The target is a DUF6894 domain-containing protein from Nitrobacteraceae.

Target sequence: MQKFFFDMKDGVPHRDKVGIEFKTQSEAIDYCKEIVRHFRDESLRDDQDLEISVVNALGREVHRQFVHRQNDDGD

Starting nanobody, numbered sequentially along its chain: DVQLVESGGGLVQPGGSLRLSCVASGFIIEIFVTGWVRQAPGKGLEWVSEIKLRGNTNYADSVKGRFAISRDNAKNTLYLQMNRLKPEDTAVYYCARGESGSLRNFYAGQGTQVTVSS

A model of the two together, with the target as the first chain:
């Protein structure tokens, strides 16, 4: 199990100090994509600059994704 | 800073109802597993209920059909509607945020006392 942090930025960074455990980094990135999809589906927090960063336990960003801008998912 | 602030506890007769609230700050409630755990006098912690990203809910067998978890994402607030309360529901109720895909490990607030008594 590895711990990953889901920082959010909407002009002011909000660091995740608690984190979530996953078996793999890929699972943590998939969870970020689910968050983005959820916010888009529900039209929540619709700031076009809203962004999520997935950060590992060493403090390194392993994924970054805008919530409402089309810049990311290759689906 | 991460904060969970519970309220809405009190004294209620058996068969009564209470609605607990938990205001979260320092994180966005809908992106984490959140829920309620309780501690009866002289007992260990008991998992009560959880709600996940897509709104999926789970309940302990002892409260299923009587308690309903919900959230208001715009207010960053978690709720527990408790109906048909029994003396054995007497406990301090804690709002919790999971540190994994469940509430096995969690961050919790200070709690709110619920007492069900004649």
């Amino acid at each position: 199990m590895q711990k990953f942090f889901f920082d959010m930025k909407d002009g002011v960074p909000h660091r995740d100090k608690v984190g979530i455990e996953f078996k793999t980094q890929s699972e943590a990135i998939d969870y970020c994509k689910e968050i983005v999809r959820h916010f888009r589906d529900e039209s929540l927090r619709d700031d076009q600059d809203l962004e999520i960063s997935v950060v590992n336990a060493l403090g390194r960003e392993v994924h970054r994704q805008f919530v409402h801008r089309q810049n990311d998912d290759g689906d | 800073d991460v904060q969970l602030v519970e309220s809405g506890g009190g004294l209620v007769q058996p068969g009564g109802s209470l609605r607990l609230s938990c205001v979260a700050s320092g994180f966005i409630i809908e992106i984490f597993v959140t829920g309620w755990v309780r501690q009866a006098p002289g007992k260990g912690l008991e998992w009560v209920s959880e709600i996940k990203l897509r709104g999926n809910t789970n309940y302990a067998d002892s409260v299923k059909g009587r308690f309903a978890i919900s959230r208001d994402n715009a207010k960053n607030t978690l709720y527990l509607q408790m109906n048909r309360l029994k003396p054995e529901d007497t406990a301090v109720y804690y709002c919790a945020r999971g540190e994994s895909g469940s509430l096995r490990n969690f961050y919790a607030g200070q709690g709110t006392q619920v007492t069900v008594s004649s």

All structures and changes in binding described here are computed predictions, not measurements.

The first mutant carries p.Leu53Thr+p.Gly98Arg. In the starting design, which serves as the reference until a mutant surpasses it, binder Leu53 rests on the target helix at Tyr31, Glu34, Ile35 and His38, while Gly98 grazes target Gly19. In a word, predicted binding is worse. No reliable pose emerges. Threonine may cover the helix poorly, or arginine may crowd a site occupied by glycine.

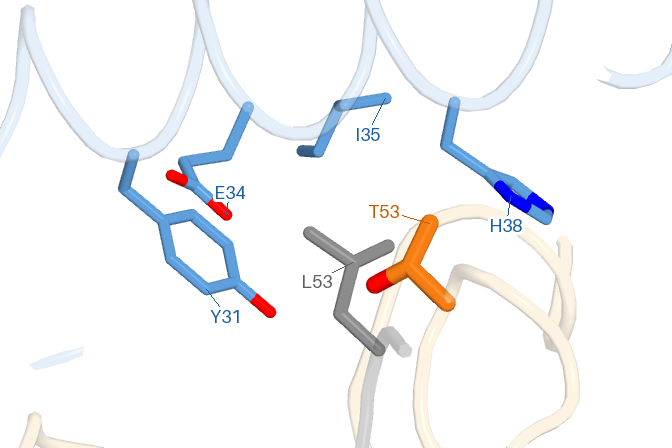
The p.Leu53Thr site, with the old side chain in gray, the new one in orange and target Tyr31, Glu34, Ile35 and His38 in blue. Each close-up shows one of several predicted models, with close polar atoms joined by dashes; the description keeps to bonds found in a majority of the models.

The substitution p.Leu53Ser changes the same helix-facing leucine alone. It registers as a predicted regression from the reference. The binder's placement is uncertain, but small, polar serine probably cannot replace leucine's nonpolar contact with the helix.

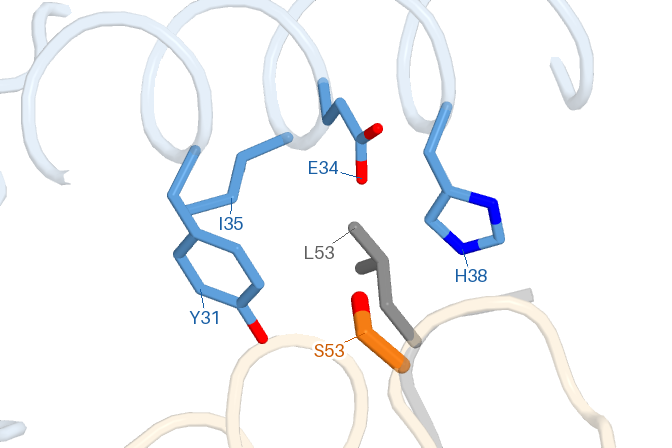
The p.Leu53Ser mutant laid onto the reference pose, beside target Tyr31, Glu34, Ile35 and His38.

In p.Phe32Tyr, a hydroxyl is added to a binder ring that lies against target Asp16 and Ile20. Predicted affinity is greatly improved, and this mutant becomes the reference. Tyr32 keeps those contacts, extends to target Val18 and Gly19, and hydrogen-bonds to Asp16 and the Gly19 backbone. Binder Arg97 gives up its own bond to Gly19, while Gly26 gains a backbone hydrogen bond with target Lys17, and binder Val2 and Phe27 settle against Lys17 and Val18, respectively. The hydroxyl appears to satisfy polar groups on this target loop without sacrificing the ring's packing.

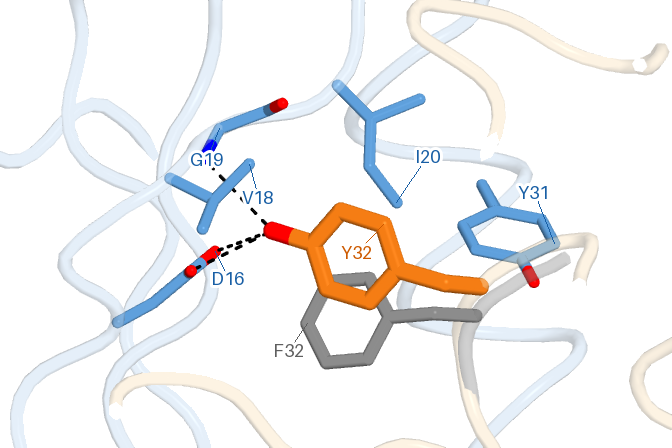
The p.Phe32Tyr site with target Asp16, Val18, Gly19, Ile20 and Tyr31.

The next mutant is p.Arg54Trp+p.Glu99Leu+p.Ser100Tyr. Binder Arg54 touches target His38 and forms a salt bridge with Asp41, though it lies near the like-charged Arg37. Binder Glu99 shares a backbone hydrogen bond with target Glu21, also of like charge, and Ser100 brushes target Met1, Ile20 and Glu21. Against the reference, the mutant is predicted to lose heavily. Trp54 hydrogen-bonds to target Glu34 and meets Arg37, His38 and Glu42, and Tyr100 leans on Glu21, but Leu99 finds no lasting partner. The lost salt bridge and backbone bond may outweigh the new contacts.

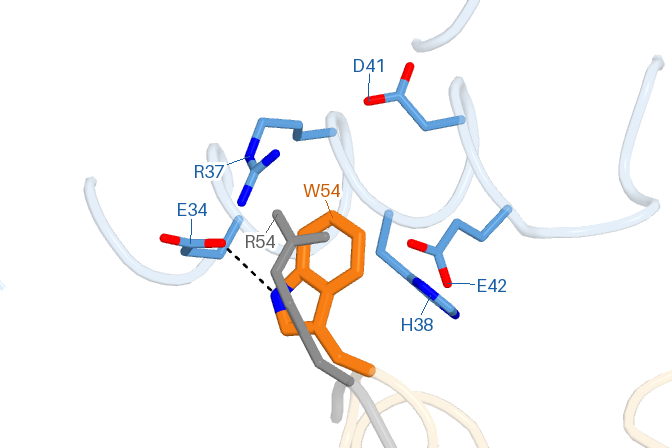
The p.Arg54Trp site with target Glu34, Arg37, His38, Asp41 and Glu42.

The pair p.Ser100Arg+p.Gly101Pro replaces that lightly engaged serine and a binder glycine with no stable target contact. Its predicted effect is to boost binding, and it joins Tyr32 in the reference. Arg100 lies along target Met1 and Glu21, forming a salt bridge with the latter, while Pro101 nestles against target Ile20, Phe22 and Tyr31. Charge pairing, nonpolar burial and a stiffer binder loop could all contribute, though their shares cannot be separated.

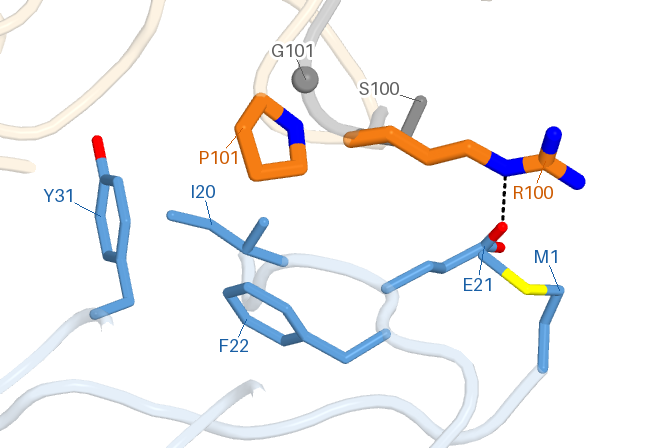
The p.Ser100Arg+p.Gly101Pro sites with target Met1, Ile20, Glu21, Phe22 and Tyr31.

In p.Phe27Lys+p.Tyr32Lys+p.Arg54Gln, the binder exchanges the ring on target Val18, the tyrosine bonded to Asp16 and Gly19, and the arginine paired with Asp41. Judged against the reference, its modelled hold is far looser. No dependable complex is found. Trading packed aromatic rings for flexible, charged chains is a plausible cause.

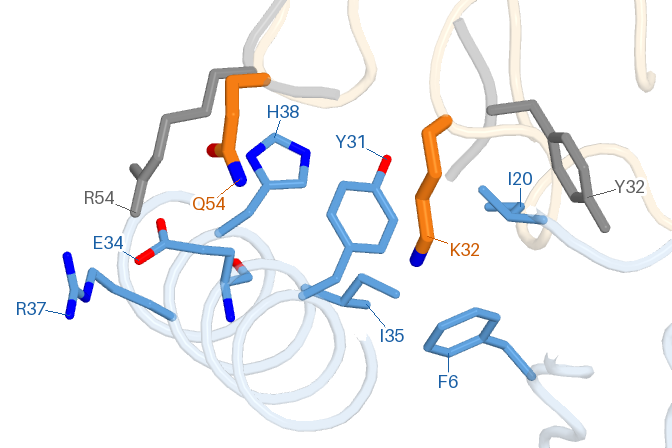
The p.Tyr32Lys+p.Arg54Gln sites laid onto the reference pose, near target Phe6, Ile20, Tyr31, Glu34, Arg37 and His38.

The mutant p.Gly26Lys+p.Leu53Arg alters the glycine bonded to the backbone of target Lys17 and the leucine on the helix, which in this reference also has a backbone hydrogen bond to target His38. In short, binding is expected to be far worse. Without a trustworthy pose, the cause is open, although arginine's charged tip may suit the surface around target Ile35 poorly.

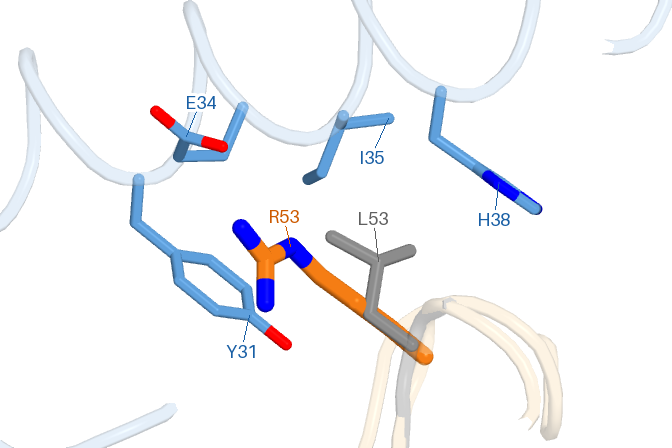
The p.Leu53Arg site laid onto the reference pose, beside target Tyr31, Glu34, Ile35 and His38.

With p.Tyr32His, a smaller ring replaces the binder tyrosine that bonds to target Asp16 and Gly19. The prediction marks a step back from the reference. His32 still touches target Val18 and Ile20 but makes neither hydrogen bond, and binder Glu30 loses its packing against target His38. Histidine can form hydrogen bonds, but here it probably lacks the reach.

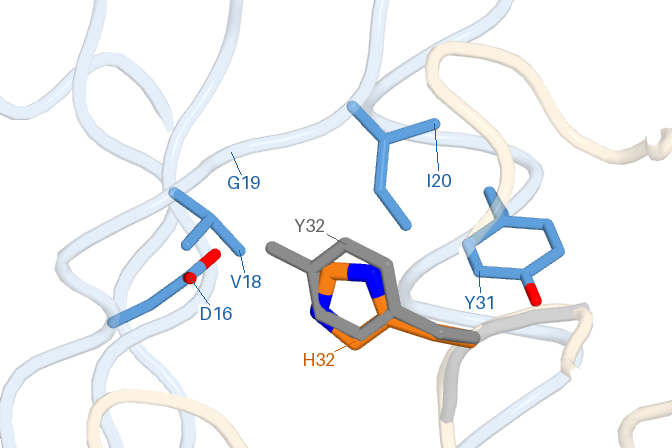
The p.Tyr32His site with target Asp16, Val18, Gly19, Ile20 and Tyr31.

The combination p.Ile28Pro+p.Arg54Leu+p.Pro101Arg changes the isoleucine on target Met8, the arginine paired with Asp41, and the proline against Ile20, Phe22 and Tyr31. Computed affinity is sharply reduced. The binding geometry is unresolved. A charge at 101 may disrupt nonpolar packing, and proline at 28 may distort the binder's loop, but neither is tested alone.

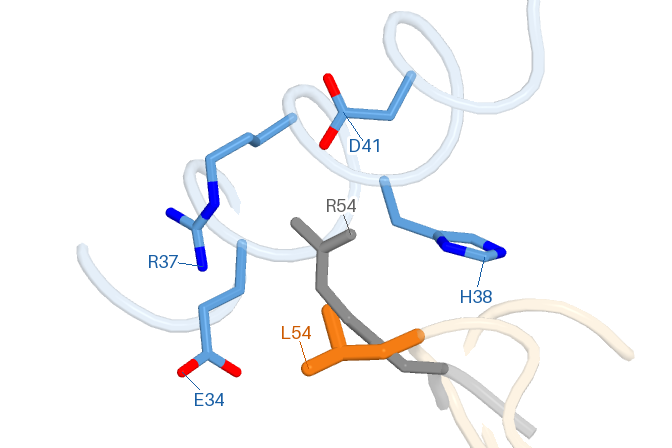
The p.Arg54Leu site with target Glu34, Arg37, His38 and Asp41.

In p.Tyr32Lys+p.Leu53Ile, the tyrosine on the target loop and the leucine on the target helix change together. Against the reference, the mutant loses by a wide predicted margin. Lys32 reaches target Val18 and Ile20 but lacks tyrosine's hydrogen bonds and forms no salt bridge with Asp16. Ile53 keeps the backbone bond to target His38 but no longer packs against that residue. Binder Ile31 and Arg100 also lose packing with target Phe6 and Glu21, respectively. Shape seems to matter here beyond charge or hydrophobicity alone.

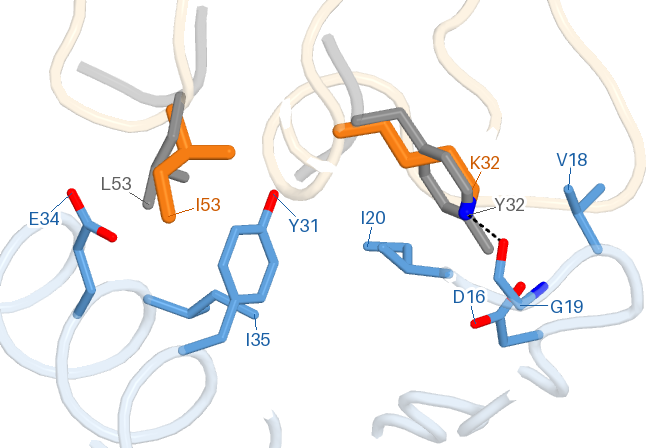
The p.Tyr32Lys+p.Leu53Ile sites with target Asp16, Val18, Gly19, Ile20, Tyr31, Glu34 and Ile35.

The substitution p.Ile29Leu concerns a binder residue with no persistent target contact. Essentially, it leaves predicted binding about where it was, and it is not carried forward. Leu29 is likewise unengaged, which probably explains the tolerance. Elsewhere, binder Arg54 leaves target His38 and Asp41 for a salt bridge with Glu34, Ile31 leaves target Phe6, and Glu30 approaches target Glu42, with little apparent net effect.

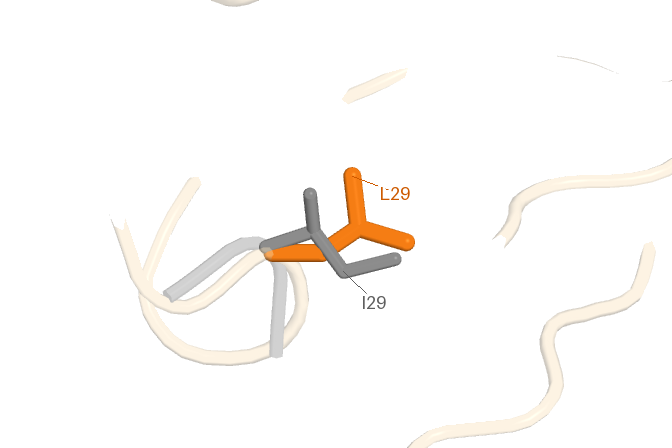
The p.Ile29Leu site, with no target residue close enough to be drawn.

The mutant p.Phe27Tyr+p.Tyr32Phe+p.Leu53Glu adds a hydroxyl to the ring on target Val18, removes the one bonded to Asp16 and Gly19, and replaces the helix-facing leucine with an acid. Relative to the reference, its predicted grip is much looser. No convincing pose results. The earlier comparison of phenylalanine and tyrosine suggests a cost at 32, and Glu53 may also be repelled by target Glu34.

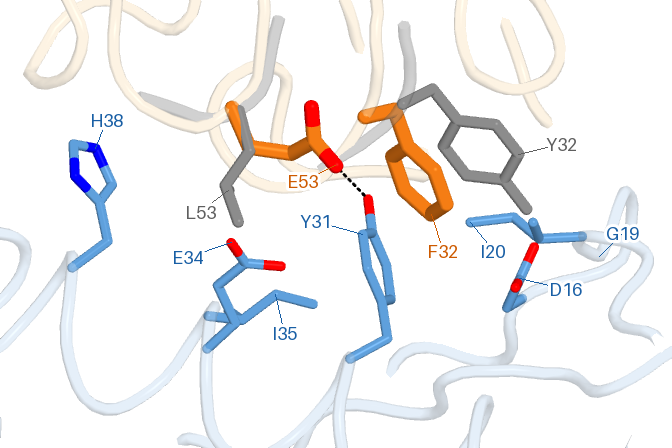
The p.Tyr32Phe+p.Leu53Glu sites with target Asp16, Gly19, Ile20, Tyr31, Glu34, Ile35 and His38.

In p.Ile28Phe+p.Tyr32Glu+p.Arg54Gln, the binder's partners for target Met8, Asp16 and Asp41 are all replaced. Put briefly, the prediction is far worse. New contacts cannot be assigned reliably, but glutamate at 32 would remove the ring and bring a negative charge toward Asp16, a likely liability.

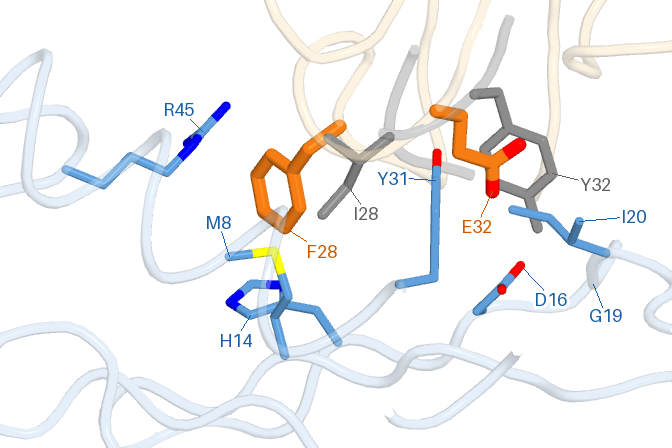
The p.Ile28Phe+p.Tyr32Glu sites with target Met8, His14, Asp16, Gly19, Ile20, Tyr31 and Arg45.

The substitution p.Tyr32Trp enlarges the binder ring that lies against target Asp16, Val18, Gly19 and Ile20. It counts as a large predicted regression from the reference. The mutant has no well-defined pose. Indole is bulkier than phenol and holds its hydrogen-bond donor elsewhere, so it probably cannot reproduce tyrosine's fit.

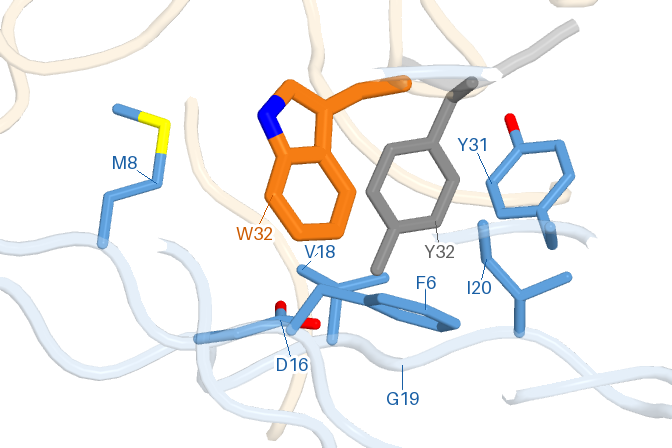
The p.Tyr32Trp site with target Phe6, Met8, Asp16, Val18, Gly19, Ile20 and Tyr31.

The pair p.Glu30Lys+p.Leu53Ile changes the leucine on the helix along with a glutamate that touches target Phe39, hydrogen-bonds to His38 and forms a salt bridge with Arg45. Expected affinity is greatly reduced. The mode of binding is unclear. Lysine could turn attraction to Arg45 into repulsion, although Ile53, also present in an earlier unfavorable pair, may share the blame.

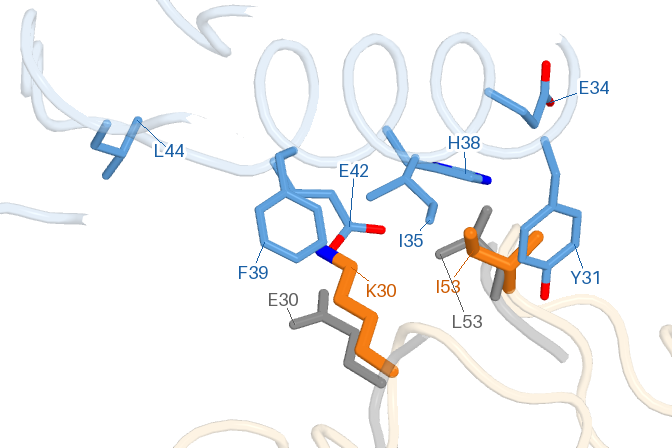
The p.Glu30Lys+p.Leu53Ile sites with target Tyr31, Glu34, Ile35, His38, Phe39, Glu42 and Leu44.

With p.Tyr32Pro, a compact residue replaces the tyrosine bonded to target Asp16 and Gly19. Against the reference, it likely loses on predicted binding. Pro32 only skims target Ile20 and Tyr31, and binder Phe27, Arg54 and Arg100 lose packing contacts. Binder Asn73 gains a hydrogen bond to target Glu42 and Ala74 meets target Leu44, which may partly offset the missing tyrosine.

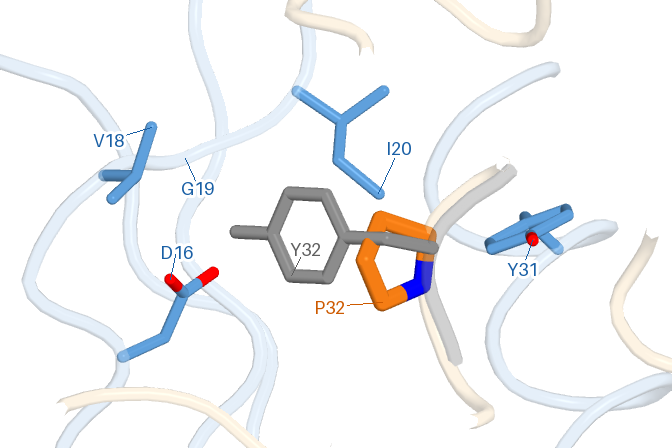
The p.Tyr32Pro site with target Asp16, Val18, Gly19, Ile20 and Tyr31.

The mutant p.Gly26Gln+p.Arg54Gly+p.Glu99Asn changes the binder's backbone partners for target Lys17 and Glu21, together with the arginine beside target Arg37, His38 and Asp41. Its net effect is to strengthen predicted binding, and it becomes the reference. Gln26 and Asn99 preserve the backbone bonds, while Gly54 hardly reaches His38 and the Asp41 salt bridge disappears. Binder Val2 leaves target Lys17 and Val18, and Glu30 loses its bond to His38 and nears the like-charged target Glu42. No added contact explains the gain. Relief of repulsion at target Arg37 and Glu21 may do so, but no substitution can be credited individually.

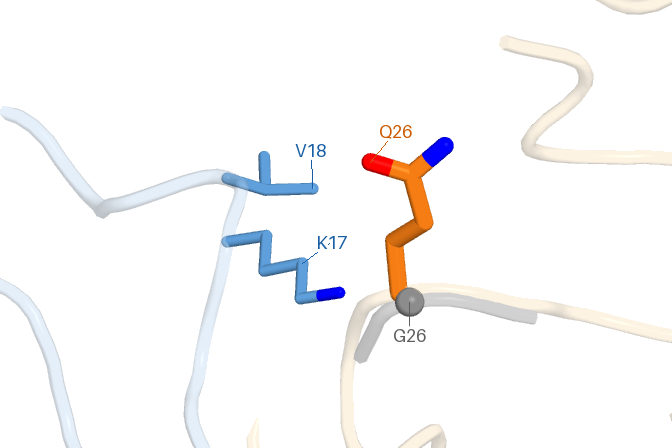
The p.Gly26Gln site with target Lys17 and Val18.

The best design overall is p.Gly26Gln+p.Phe32Tyr+p.Arg54Gly+p.Glu99Asn+p.Ser100Arg+p.Gly101Pro. It is predicted to bind far better than the starting nanobody, and its interface is modelled with confidence.

Final sequence: DVQLVESGGGLVQPGGSLRLSCVASQFIIEIYVTGWVRQAPGKGLEWVSEIKLGGNTNYADSVKGRFAISRDNAKNTLYLQMNRLKPEDTAVYYCARGNRPSLRNFYAGQGTQVTVSS

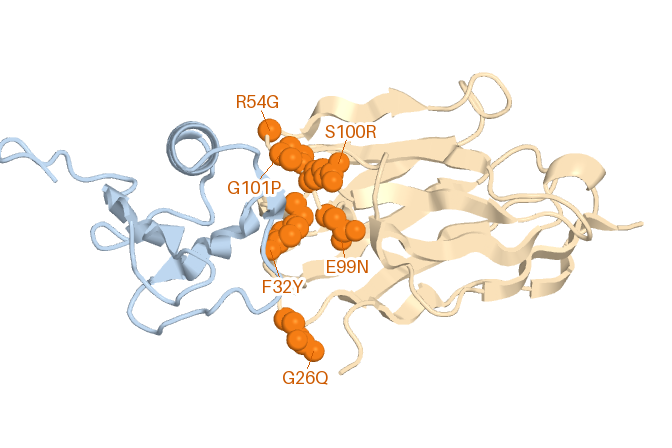
The whole final complex, with the target in pale blue, the binder in pale orange and side chains that differ from the start as orange spheres.

The predictions favor a binder that engages both the target's Asp16 to Gly19 loop and its helix from Tyr31 to Phe39. The clearest preferences are tyrosine at binder position 32, combining ring packing with hydrogen bonds to the loop, and leucine at 53, covering the helix. Nonpolar binder residues Phe27, Ile28 and Ile31 and a salt bridge from Glu30 to target Arg45 support these contacts, though none is tested alone.

On the evidence of combined substitutions, the predictions also favor arginine at 100 beside target Glu21, proline at 101 against target Ile20, Phe22 and Tyr31, and a neutral residue at 99 that keeps the backbone bond to Glu21. Glutamine is accommodated at 26, and position 54 needs no side chain. They argue against replacing Tyr32, even with another aromatic residue, and against small polar residues at 53. Less directly, they discourage charges at 32, 53 or 101 and charge reversal at 30.